Designing a minibinder against an Acuticoccus DUF952 protein

The target was a DUF952 domain-containing protein from Acuticoccus.

Target sequence: MYKLLRPTELATFVTKWTFEGSEDDVRDGFIHLSTEGQMSGTLEKHFSRDSNIFALDCSLLIGTAKLVWEPSRGGQLFPHLYRPLQMSDVRAIIPLPGKIWPVAI

Starting binder sequence: GEDESSEYSFFAIIMDFDDDGDYVVILALFFHRDDEELREEGEFRVKSARERRELLQAFVEVLIELLDSKESDREVFRRLMELMRRRLR

A model of the two together, with the target as the first chain:
């Protein structure tokens, strides 16, 4: 389970130790996350104009009450976080300079 | 490229704890070449949550600058390892 951040968002997050959301997250009222299988689609759909992206491993959120699985317009369930993301929720930071999702860690 | 067979690389900043309960920040480079998977690591131990926060902030700051340089993941990893080792000595 991952959060994709732009470089400026990551820089702010590590400074403040909390992340209130990207523009889309604030508009929608929750933090958008992606499963490993959803990563390539999210990168293509929402980050096509960005040059450098960071994937944050948020697998520690699995099973928490504030993480809710909800259908998108395509019907597939996506993980939504109904609170700010904390740096303590993050296991790893993975740069994606080519925006290619790695096969394994 | 030197070799056009299927290969790719990436690296990660991993936040963990060692067996003694000290905070550990791990820089790990993963690369795949044909049927091989190889991993290189550097471990950076700190004694407090404040030091871990400061270390992570430094890693991210340097990493963002190096990614703008258009260097490969391996080159960025090696330079980040060197800069951070100097900072912690």
């Amino acid at each position: 389970m991952y959060k994709l951040l732009r470089p400026t968002e990551l820089a702010t997050f590590v400074t403040k130790w909390t992340f209130e959301g990207s523009e889309d997250d604030v508009r929608d009222g929750f933090i958008h996350l992606s499963t490993e299988g959803q990563m390539s689609g999210t990168l293509e759909k929402h980050f096509s104009r960005d040059s450098n992206i960071f994937a944050l491993d948020c697998s520690l959120l699995i099973g928490t009450a504030k993480l809710v699985w909800e259908p998108s317009r395509g019907g597939q369930l996506f993980p939504h976080l109904y609170r700010p993301l904390q740096m303590s929720d993050v296991r790893a930071i993975i740069p994606l300079p080519g925006k290619i999702w790695p096969v394994a860690i | 490229g030197e070799d056009e067979s299927s290969e790719y690389s990436f690296f990660a900043i991993i936040m963990d704890f060692d067996d003694d309960g000290d905070y550990v920040v791990i820089l790990a480079l993963f690369f795949h070449r044909d049927d091989e998977e190889l991993r290189e690591e550097g471990e950076f131990r700190v004694k407090s949550a404040r030091e871990r926060r400061e270390l992570l902030q430094a890693f991210v700051e340097v990493l963002i600058e190096l990614l703008d340089s258009k260097e490969s993941d391996r080159e960025v990893f090696r330079r980040l390892m060197e800069l951070m080792r100097r900072r912690l000595r």

Every structure and every effect on binding described here was predicted by computer rather than measured.

1. The first trial changed the binder's isoleucine 13 to phenylalanine, arginine 53 to tryptophan and glutamine 57 to histidine. The old residues hydrogen-bonded to the target backbone at Ile93, Thr15 and Val14, respectively. The variant came out far behind the starting design in the prediction, so that design stayed the template for further replacements. Phe13 kept its bond and Trp53 lay against target Trp17 and Met87, but the bonds from positions 53 and 57 vanished, a plausible cause.

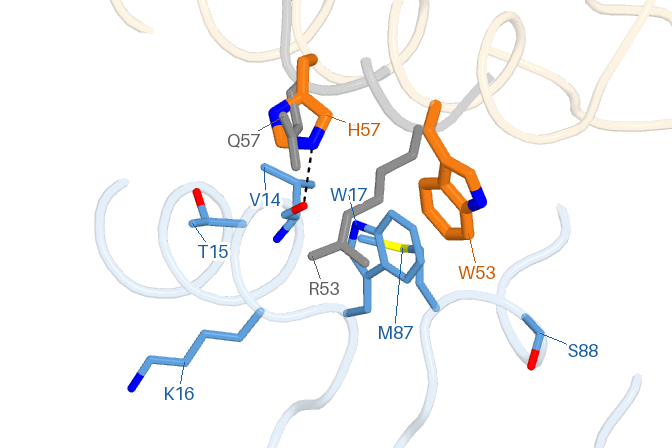
Arginine 53 to tryptophan and glutamine 57 to histidine near target Val14, Thr15 and Trp17, with old side chains gray, new ones orange and target residues blue. Only one of the repeated predictions is pictured each time, with dashes for its possible hydrogen bonds; the discussion ignores those that don't recur across predictions.

2. Next came isoleucine 26 to threonine, phenylalanine 31 to tyrosine and leucine 67 to valine. Only Leu67 had steadily touched the target, at Phe54 and Pro97. The prediction came out level, and the template stayed. Val67 met target Asn52 instead, an exchange that apparently mattered little here.

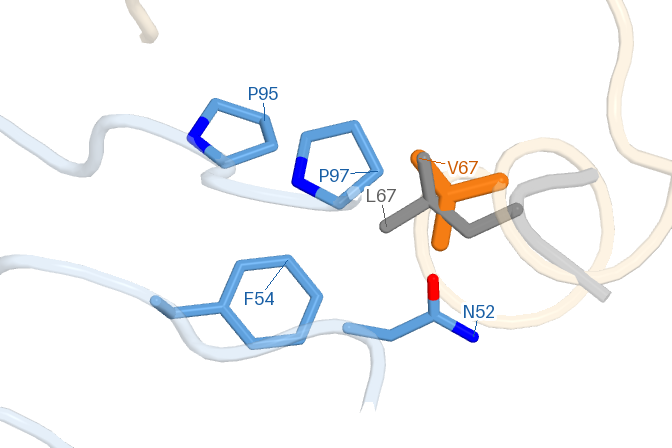
Leucine 67 to valine beside target Asn52, Phe54 and Pro97.

3. Leucine 67 to valine returned with isoleucine 14 to glutamate, aspartate 68 to glutamate and aspartate 73 to phenylalanine. The latter three positions had only grazed the target, Asp73 at Pro97. This design came out ahead in the prediction and became the template. Phe73 rested on target Pro95 and Pro97, and Val67 on target Asn52 and Phe54. Aromatic rings pack well against prolines, making Phe73 a likely contributor, though it was not tested alone.

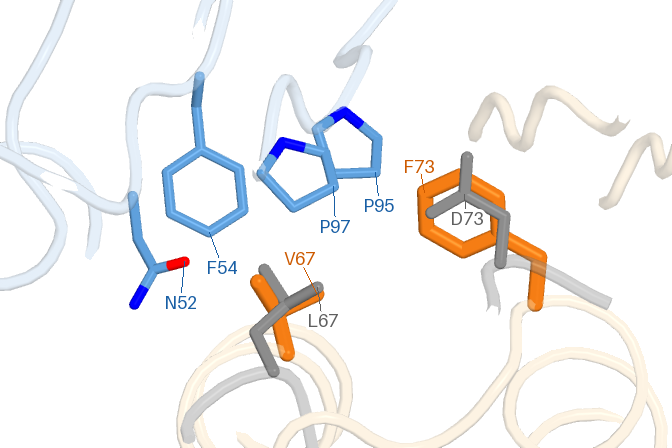
Leucine 67 to valine and aspartate 73 to phenylalanine, with target Phe54, Pro95 and Pro97.

4. This trial combined methionine 15 to asparagine, leucine 56 to methionine, valine 67 to isoleucine and phenylalanine 73 to tryptophan. On the target, Met15 had covered Val90 through Ile93, Leu56 touched Trp17 and Met87, Val67 met Asn52 and Phe54, and Phe73 covered the two prolines. The prediction put the variant far behind. Ile67 and Trp73 retained those partners, but Met56 lost target Met87, and Asn15 traded its packing for a hydrogen bond to target Val90. That bond may have been poor compensation for the lost nonpolar contact.

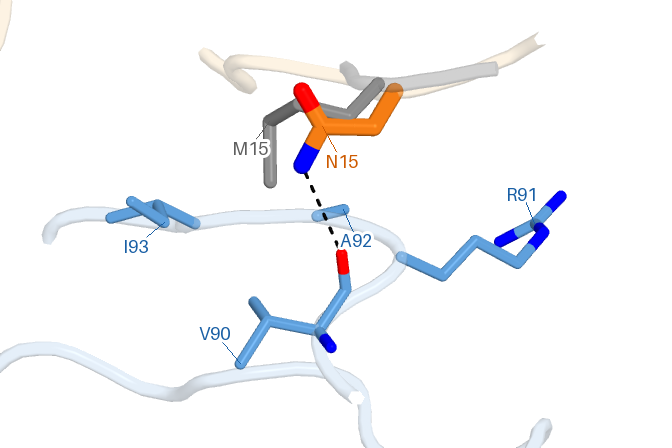
Methionine 15 to asparagine along target Val90 through Ile93.

5. The replacements were phenylalanine 10 to tryptophan, glutamate 14 to lysine and arginine 53 to alanine. Phe10 had touched target Pro102, Glu14 skimmed target Arg91 and Ala92, and Arg53 bonded to target Thr15. The result fell far behind the template. Trp10 found no stable partner, and although Ala53 still touched target Trp17, the hydrogen bonds from binder positions 53 and 57 were again missing. Either loss could have hurt.

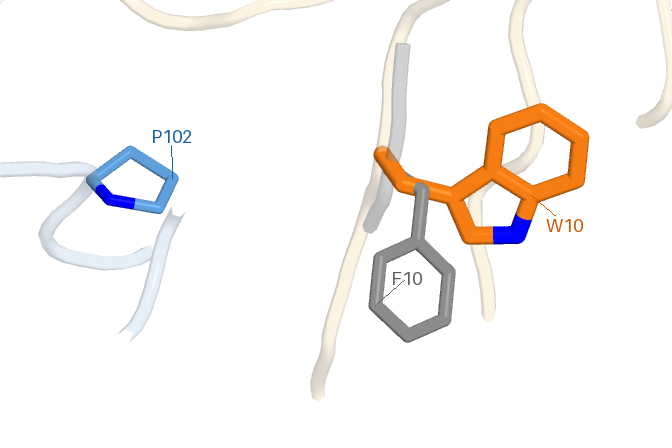
Phenylalanine 10 to tryptophan near target Pro102.

6. The binder's second helix took arginine 53 to lysine, leucine 56 to valine and leucine 63 to arginine. The first two had shared target Trp17, while Leu63 leaned on target Phe54. In the prediction, this set came out far behind. The binder shifted, Lys53 made no bond to target Thr15, and Arg63 sat against target Phe54 and Pro95. Positive charge alone seemed insufficient at 53, and was probably unwelcome among the nonpolar rings around 63.

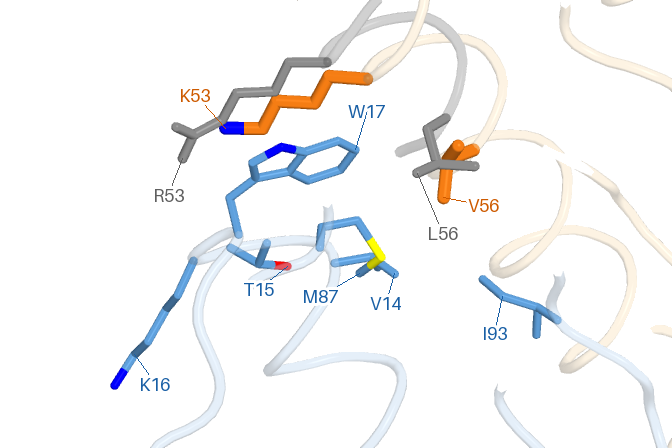
Leucine 56 to valine and arginine 53 to lysine, with target Thr15, Trp17 and Met87.

7. Glutamate 14 to leucine accompanied arginine 53 to glutamate and valine 67 to isoleucine. Glu14 had only light contacts, Arg53 held target Thr15 and Trp17, and Val67 met target Asn52 and Phe54. The design finished far behind. Leu14 gained target Ala92, Val103 and Ile105, and Ile67 swapped target Phe54 for Pro95. Glu53, unable to donate a hydrogen bond as arginine does, lost the link to Thr15, which may have outweighed the added packing.

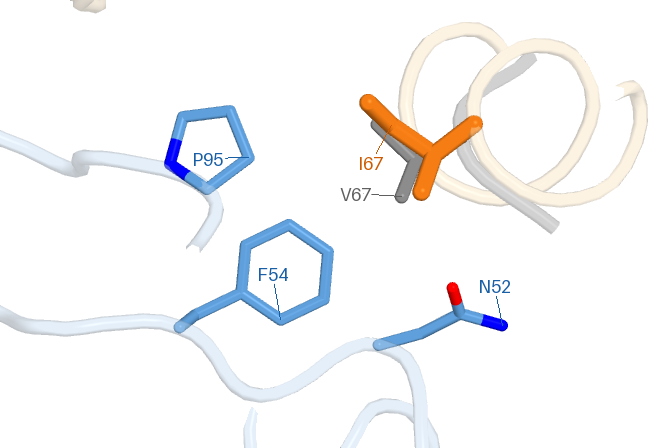
Valine 67 to isoleucine beside target Asn52, Phe54 and Pro95.

8. Four replacements came together: methionine 15 to leucine, leucine 63 to glutamate, valine 67 to tryptophan and phenylalanine 73 to methionine. Met15 had lined the target strand around Arg91, and the others covered the target patch of Phe54, Pro95 and Pro97. The predicted result was far behind the template. Trp67 hydrogen-bonded to target Asn52, but Met73 left the prolines, and Glu63 put a charge against target Phe54 and Pro95. Poorer coverage of this oily patch was a likely cost.

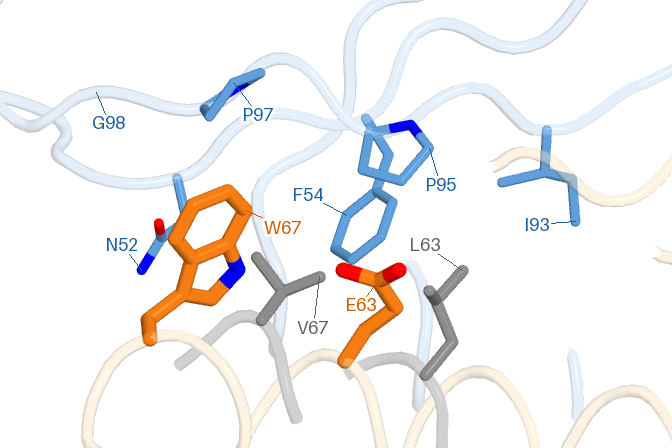
Valine 67 to tryptophan and leucine 63 to glutamate, with target Asn52, Phe54 and Pro95.

9. The binder's first strand received phenylalanine 10 to arginine, alanine 12 to methionine and methionine 15 to leucine. On the target, Phe10 had touched Pro102, Ala12 scarcely reached Ile93 and Ile94, and Met15 spanned Val90 through Ile93. The variant came out ahead, and all three replacements entered the template. Arg10 kept target Pro102, Leu15 kept target Val90 and the backbone bond to Arg91, and Met12 settled on target Ile94. Its longer nonpolar chain may have filled space that alanine left open.

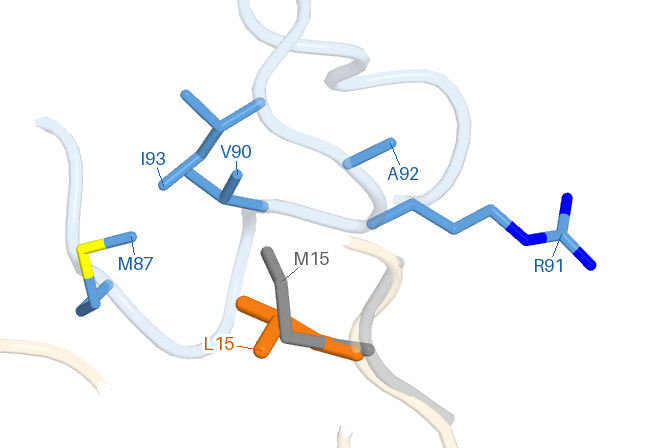
Methionine 15 to leucine near target Val90, Arg91 and Ile93.

10. This trial changed glutamate 37 to valine, lysine 70 to glutamate and phenylalanine 73 to arginine. Only Phe73 had lasting target contacts, with Pro95 and Pro97. The prediction placed the design far behind. Arg73 merely brushed target Leu96 and Pro97, and binder Val67 lost target Phe54, supporting the idea that the phenyl ring anchored this end of the interface.

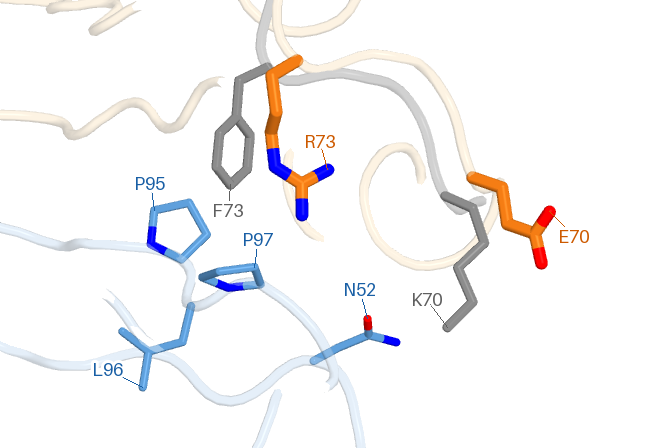
Phenylalanine 73 to arginine and lysine 70 to glutamate near target Pro95, Leu96 and Pro97.

11. Aspartate 3 to asparagine and arginine 85 to glutamate, both outside the interface, joined methionine 12 to serine, at the contact with target Ile94. The variant came out about even, leaving the template in place. Ser12 hardly reached Ile94, which suggested that methionine's packing was dispensable and might not explain the gain in trial 9.

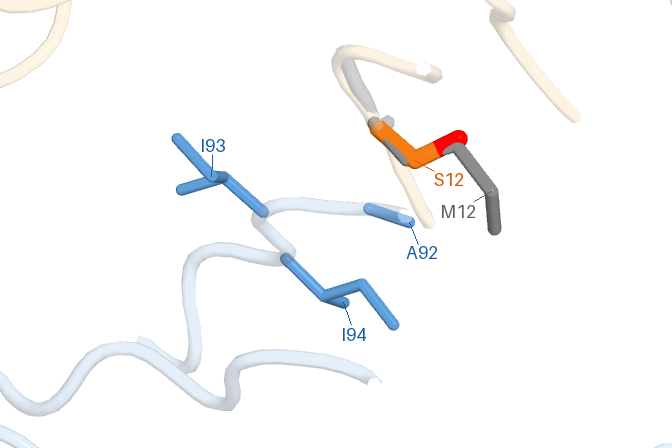
Methionine 12 to serine beside target Ala92, Ile93 and Ile94.

12. Next were arginine 39 to glutamate, arginine 45 to isoleucine and valine 60 to alanine. Neither arginine had a regular target partner, while Val60 sat on target Leu10 and Val14. This combination landed far behind in the prediction. Ala60 only grazed Val14, binder Gln57 lost its bond to that residue, and binder Arg53 left target Trp17. The smaller side chain might have unsettled the helix, but the arginine replacements could also have acted through the binder's fold or charge.

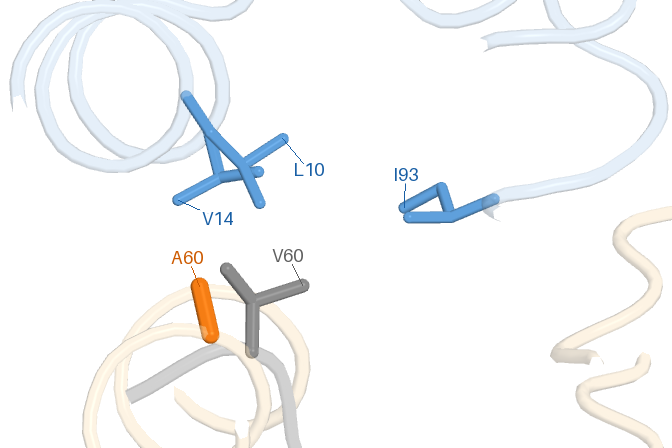
Valine 60 to alanine, with target Leu10, Val14 and Ile93.

13. The replacements were methionine 12 to aspartate, arginine 52 to glutamate, valine 67 to histidine and lysine 70 to serine. On the target, Met12 had touched Ile94, Arg52 skimmed Trp17, and Val67 met Asn52 and Phe54; Lys70 had no consistent partner. The design came out far behind. The prediction could not place it reliably on the target, so contacts could not explain why.

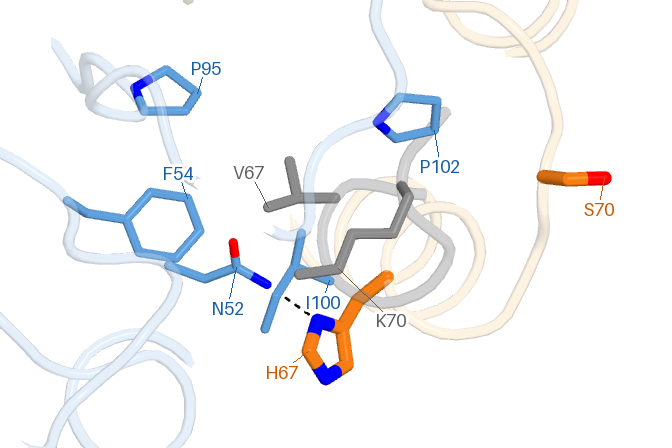
Valine 67 to histidine and lysine 70 to serine, with target Asn52, Phe54 and Pro95.

14. Isoleucine 13 to methionine came with glutamate 14 to arginine and leucine 63 to phenylalanine. Ile13 had paired backbones with target Ile93, Glu14 lay near target Arg91, and Leu63 touched target Phe54 and Pro95. The template came out far ahead of this variant. Those contacts survived, but binder Ile64 lost target Leu10 and Ala11, and binder Val67 lost target Phe54. The bulkier Phe63 may have pushed its neighbours off the surface.

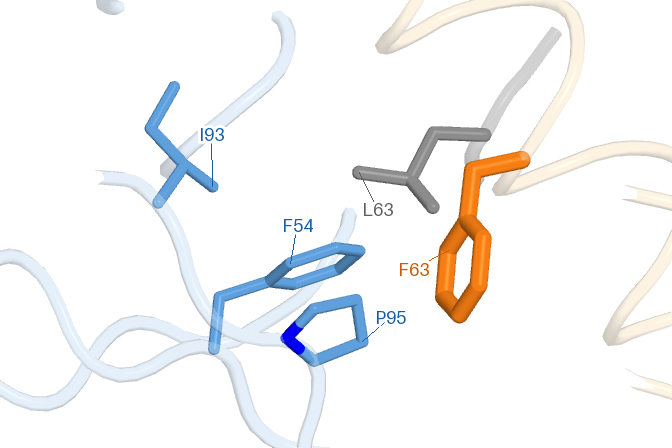
Leucine 63 to phenylalanine beside target Phe54, Ile93 and Pro95.

15. The second helix received arginine 52 to tyrosine, leucine 56 to valine and valine 62 to lysine. Arg52 had brushed target Trp17, Leu56 pressed against it, and Val62 was outside the interface. The prediction put this design ahead, making it the new template. Tyr52 and Val56 both packed against Trp17, and binder Glu68 reached target Pro7. An aromatic partner for the tryptophan was a plausible benefit, although the three replacements were not separated.

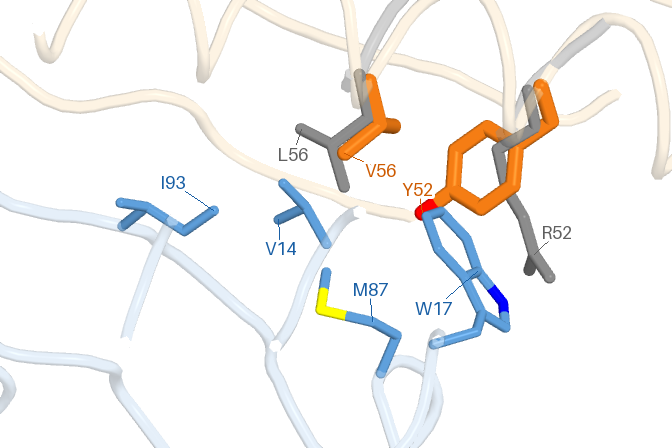
Leucine 56 to valine and arginine 52 to tyrosine around target Trp17 and Met87.

16. This trial changed aspartate 3 to asparagine, phenylalanine 11 to leucine and valine 46 to isoleucine. Of these, only Phe11 had rested on the target, at Pro95. The outcome was roughly a tie, and the template was kept. Leu11 held the same proline, so a ring seemed unnecessary there. Binder Gln57 also lost its bond to target Val14, without evident cost.

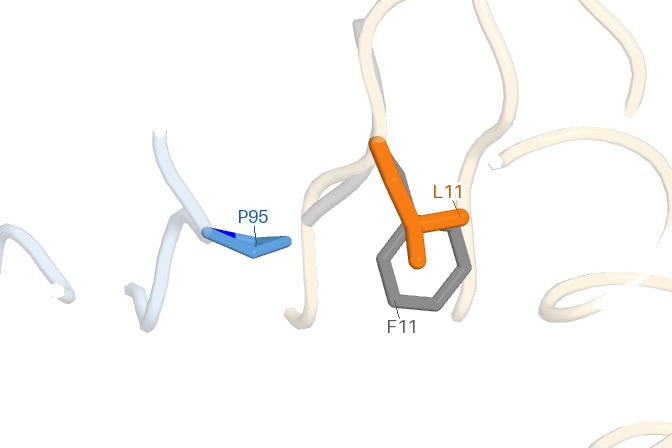
Phenylalanine 11 to leucine next to target Pro95.

17. Phenylalanine 11 to leucine recurred with tyrosine 8 to glutamine, isoleucine 26 to arginine and valine 67 to tyrosine. On the target, Phe11 had met Pro95, Tyr8 grazed Val103, and Val67 touched Asn52 and Phe54; Ile26 had no firm contact. The variant came out level and was not carried forward. Tyr67 added packing against target Pro95 and Leu96 and hydrogen bonds to the target backbone at Ile53 and Leu96. These extra contacts did not explain the unchanged result.

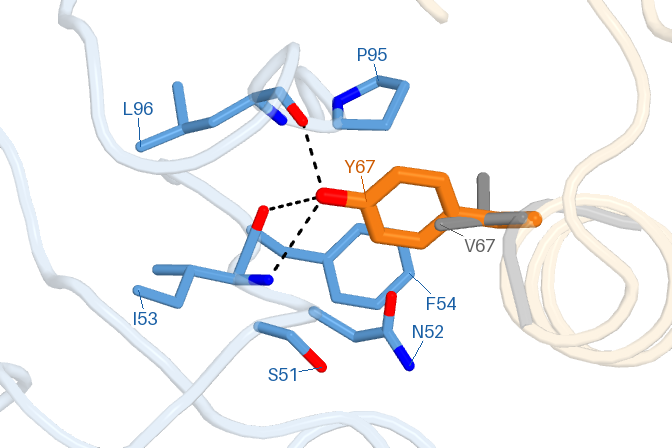
Valine 67 to tyrosine among target Asn52, Ile53, Phe54, Pro95 and Leu96.

18. Valine 60 to alanine was tried with phenylalanine 11 to leucine and phenylalanine 17 to isoleucine. Val60 had touched target Leu10 and Val14, Phe11 target Pro95, and binder Phe17 nothing steadily on the target. The prediction was about even with the template, which stayed. Ala60 retained Val14, and the hydrogen bonds from binder Arg53 and Gln57 survived. Alanine was thus tolerated here, suggesting that trial 12 owed its result partly to the other replacements or the earlier template.

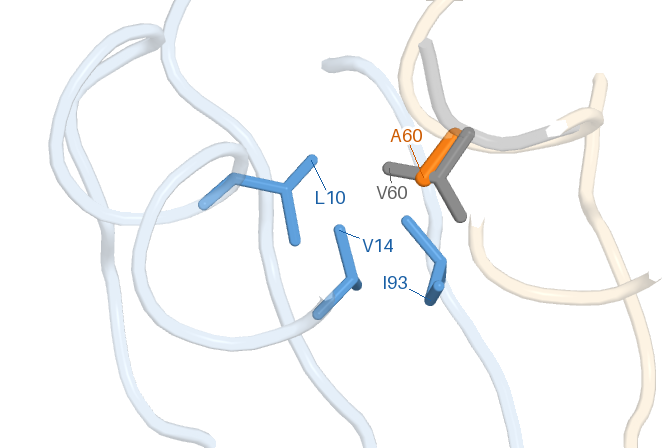
Valine 60 to alanine facing target Leu10 and Val14.

19. Isoleucine 13 to tryptophan joined leucine 15 to glutamate and glutamine 57 to isoleucine. The old residues had hydrogen-bonded to the target backbone at Ile93, Arg91 and Val14, respectively. The design came out behind in the prediction. Trp13 lay against target Met87, Val90 and Ile93, and Ile57 against target Val14 and Trp17, but Glu15 disengaged and all three bonds disappeared. Binder Phe11 now paired with target Ile93, suggesting that the strand had slipped into a less favorable alignment.

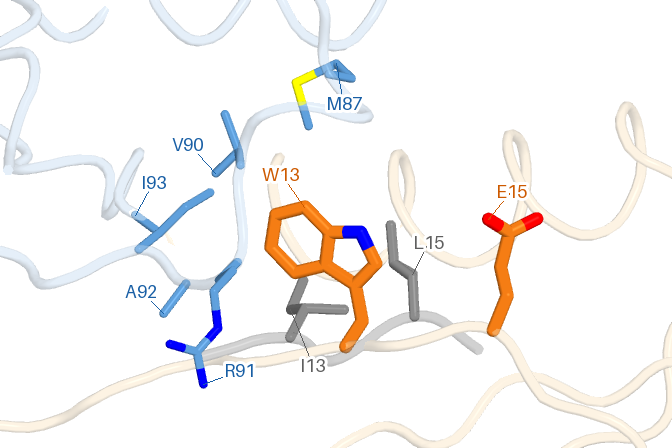
Isoleucine 13 to tryptophan and leucine 15 to glutamate near target Val90, Arg91 and Ile93, with the old binder overlaid on the new pose.

The best design overall came from trial 15 and carried the replacements of trials 3, 9 and 15. It came out far ahead of the starting binder in the prediction, with a confidently modelled interface.

Final binder sequence: GEDESSEYSRFMIELDFDDDGDYVVILALFFHRDDEELREEGEFRVKSAREYRELVQAFVEKLIELVESKESFREVFRRLMELMRRRLR

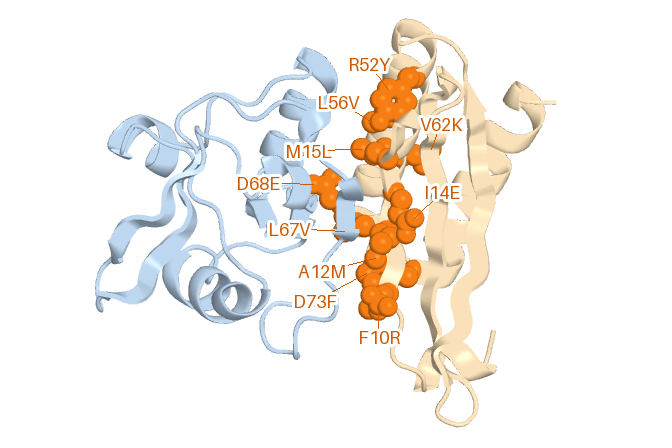
The final complex, with the target pale blue, the binder pale orange and side chains that differ from the start as orange spheres.

Because replacements always came in groups, the preferences of single positions are inferences, but the predictions favored a binder that held three parts of the target. Along the target strand, they favored backbone bonds from binder positions 13 and 15 to Ile93 and Arg91, with isoleucine at 13 and nonpolar leucine or methionine at 15. Around target Thr15 and Trp17, they favored binder Arg53 flanked by Tyr52 and Val56; every variant lacking that arginine lost the Thr15 bond and fell far behind. Over target Phe54, Pro95 and Pro97, they favored leucine at binder position 63 and phenylalanine at 73, with valine or tyrosine at 67.

Binder positions 11, 12 and 60 could accept smaller side chains, and extra contacts alone did not ensure a predicted gain. The predictions argued against replacing Arg53 or Phe73, putting an aromatic ring at 13 or a polar side chain at 15, and adding charge or bulk at 63.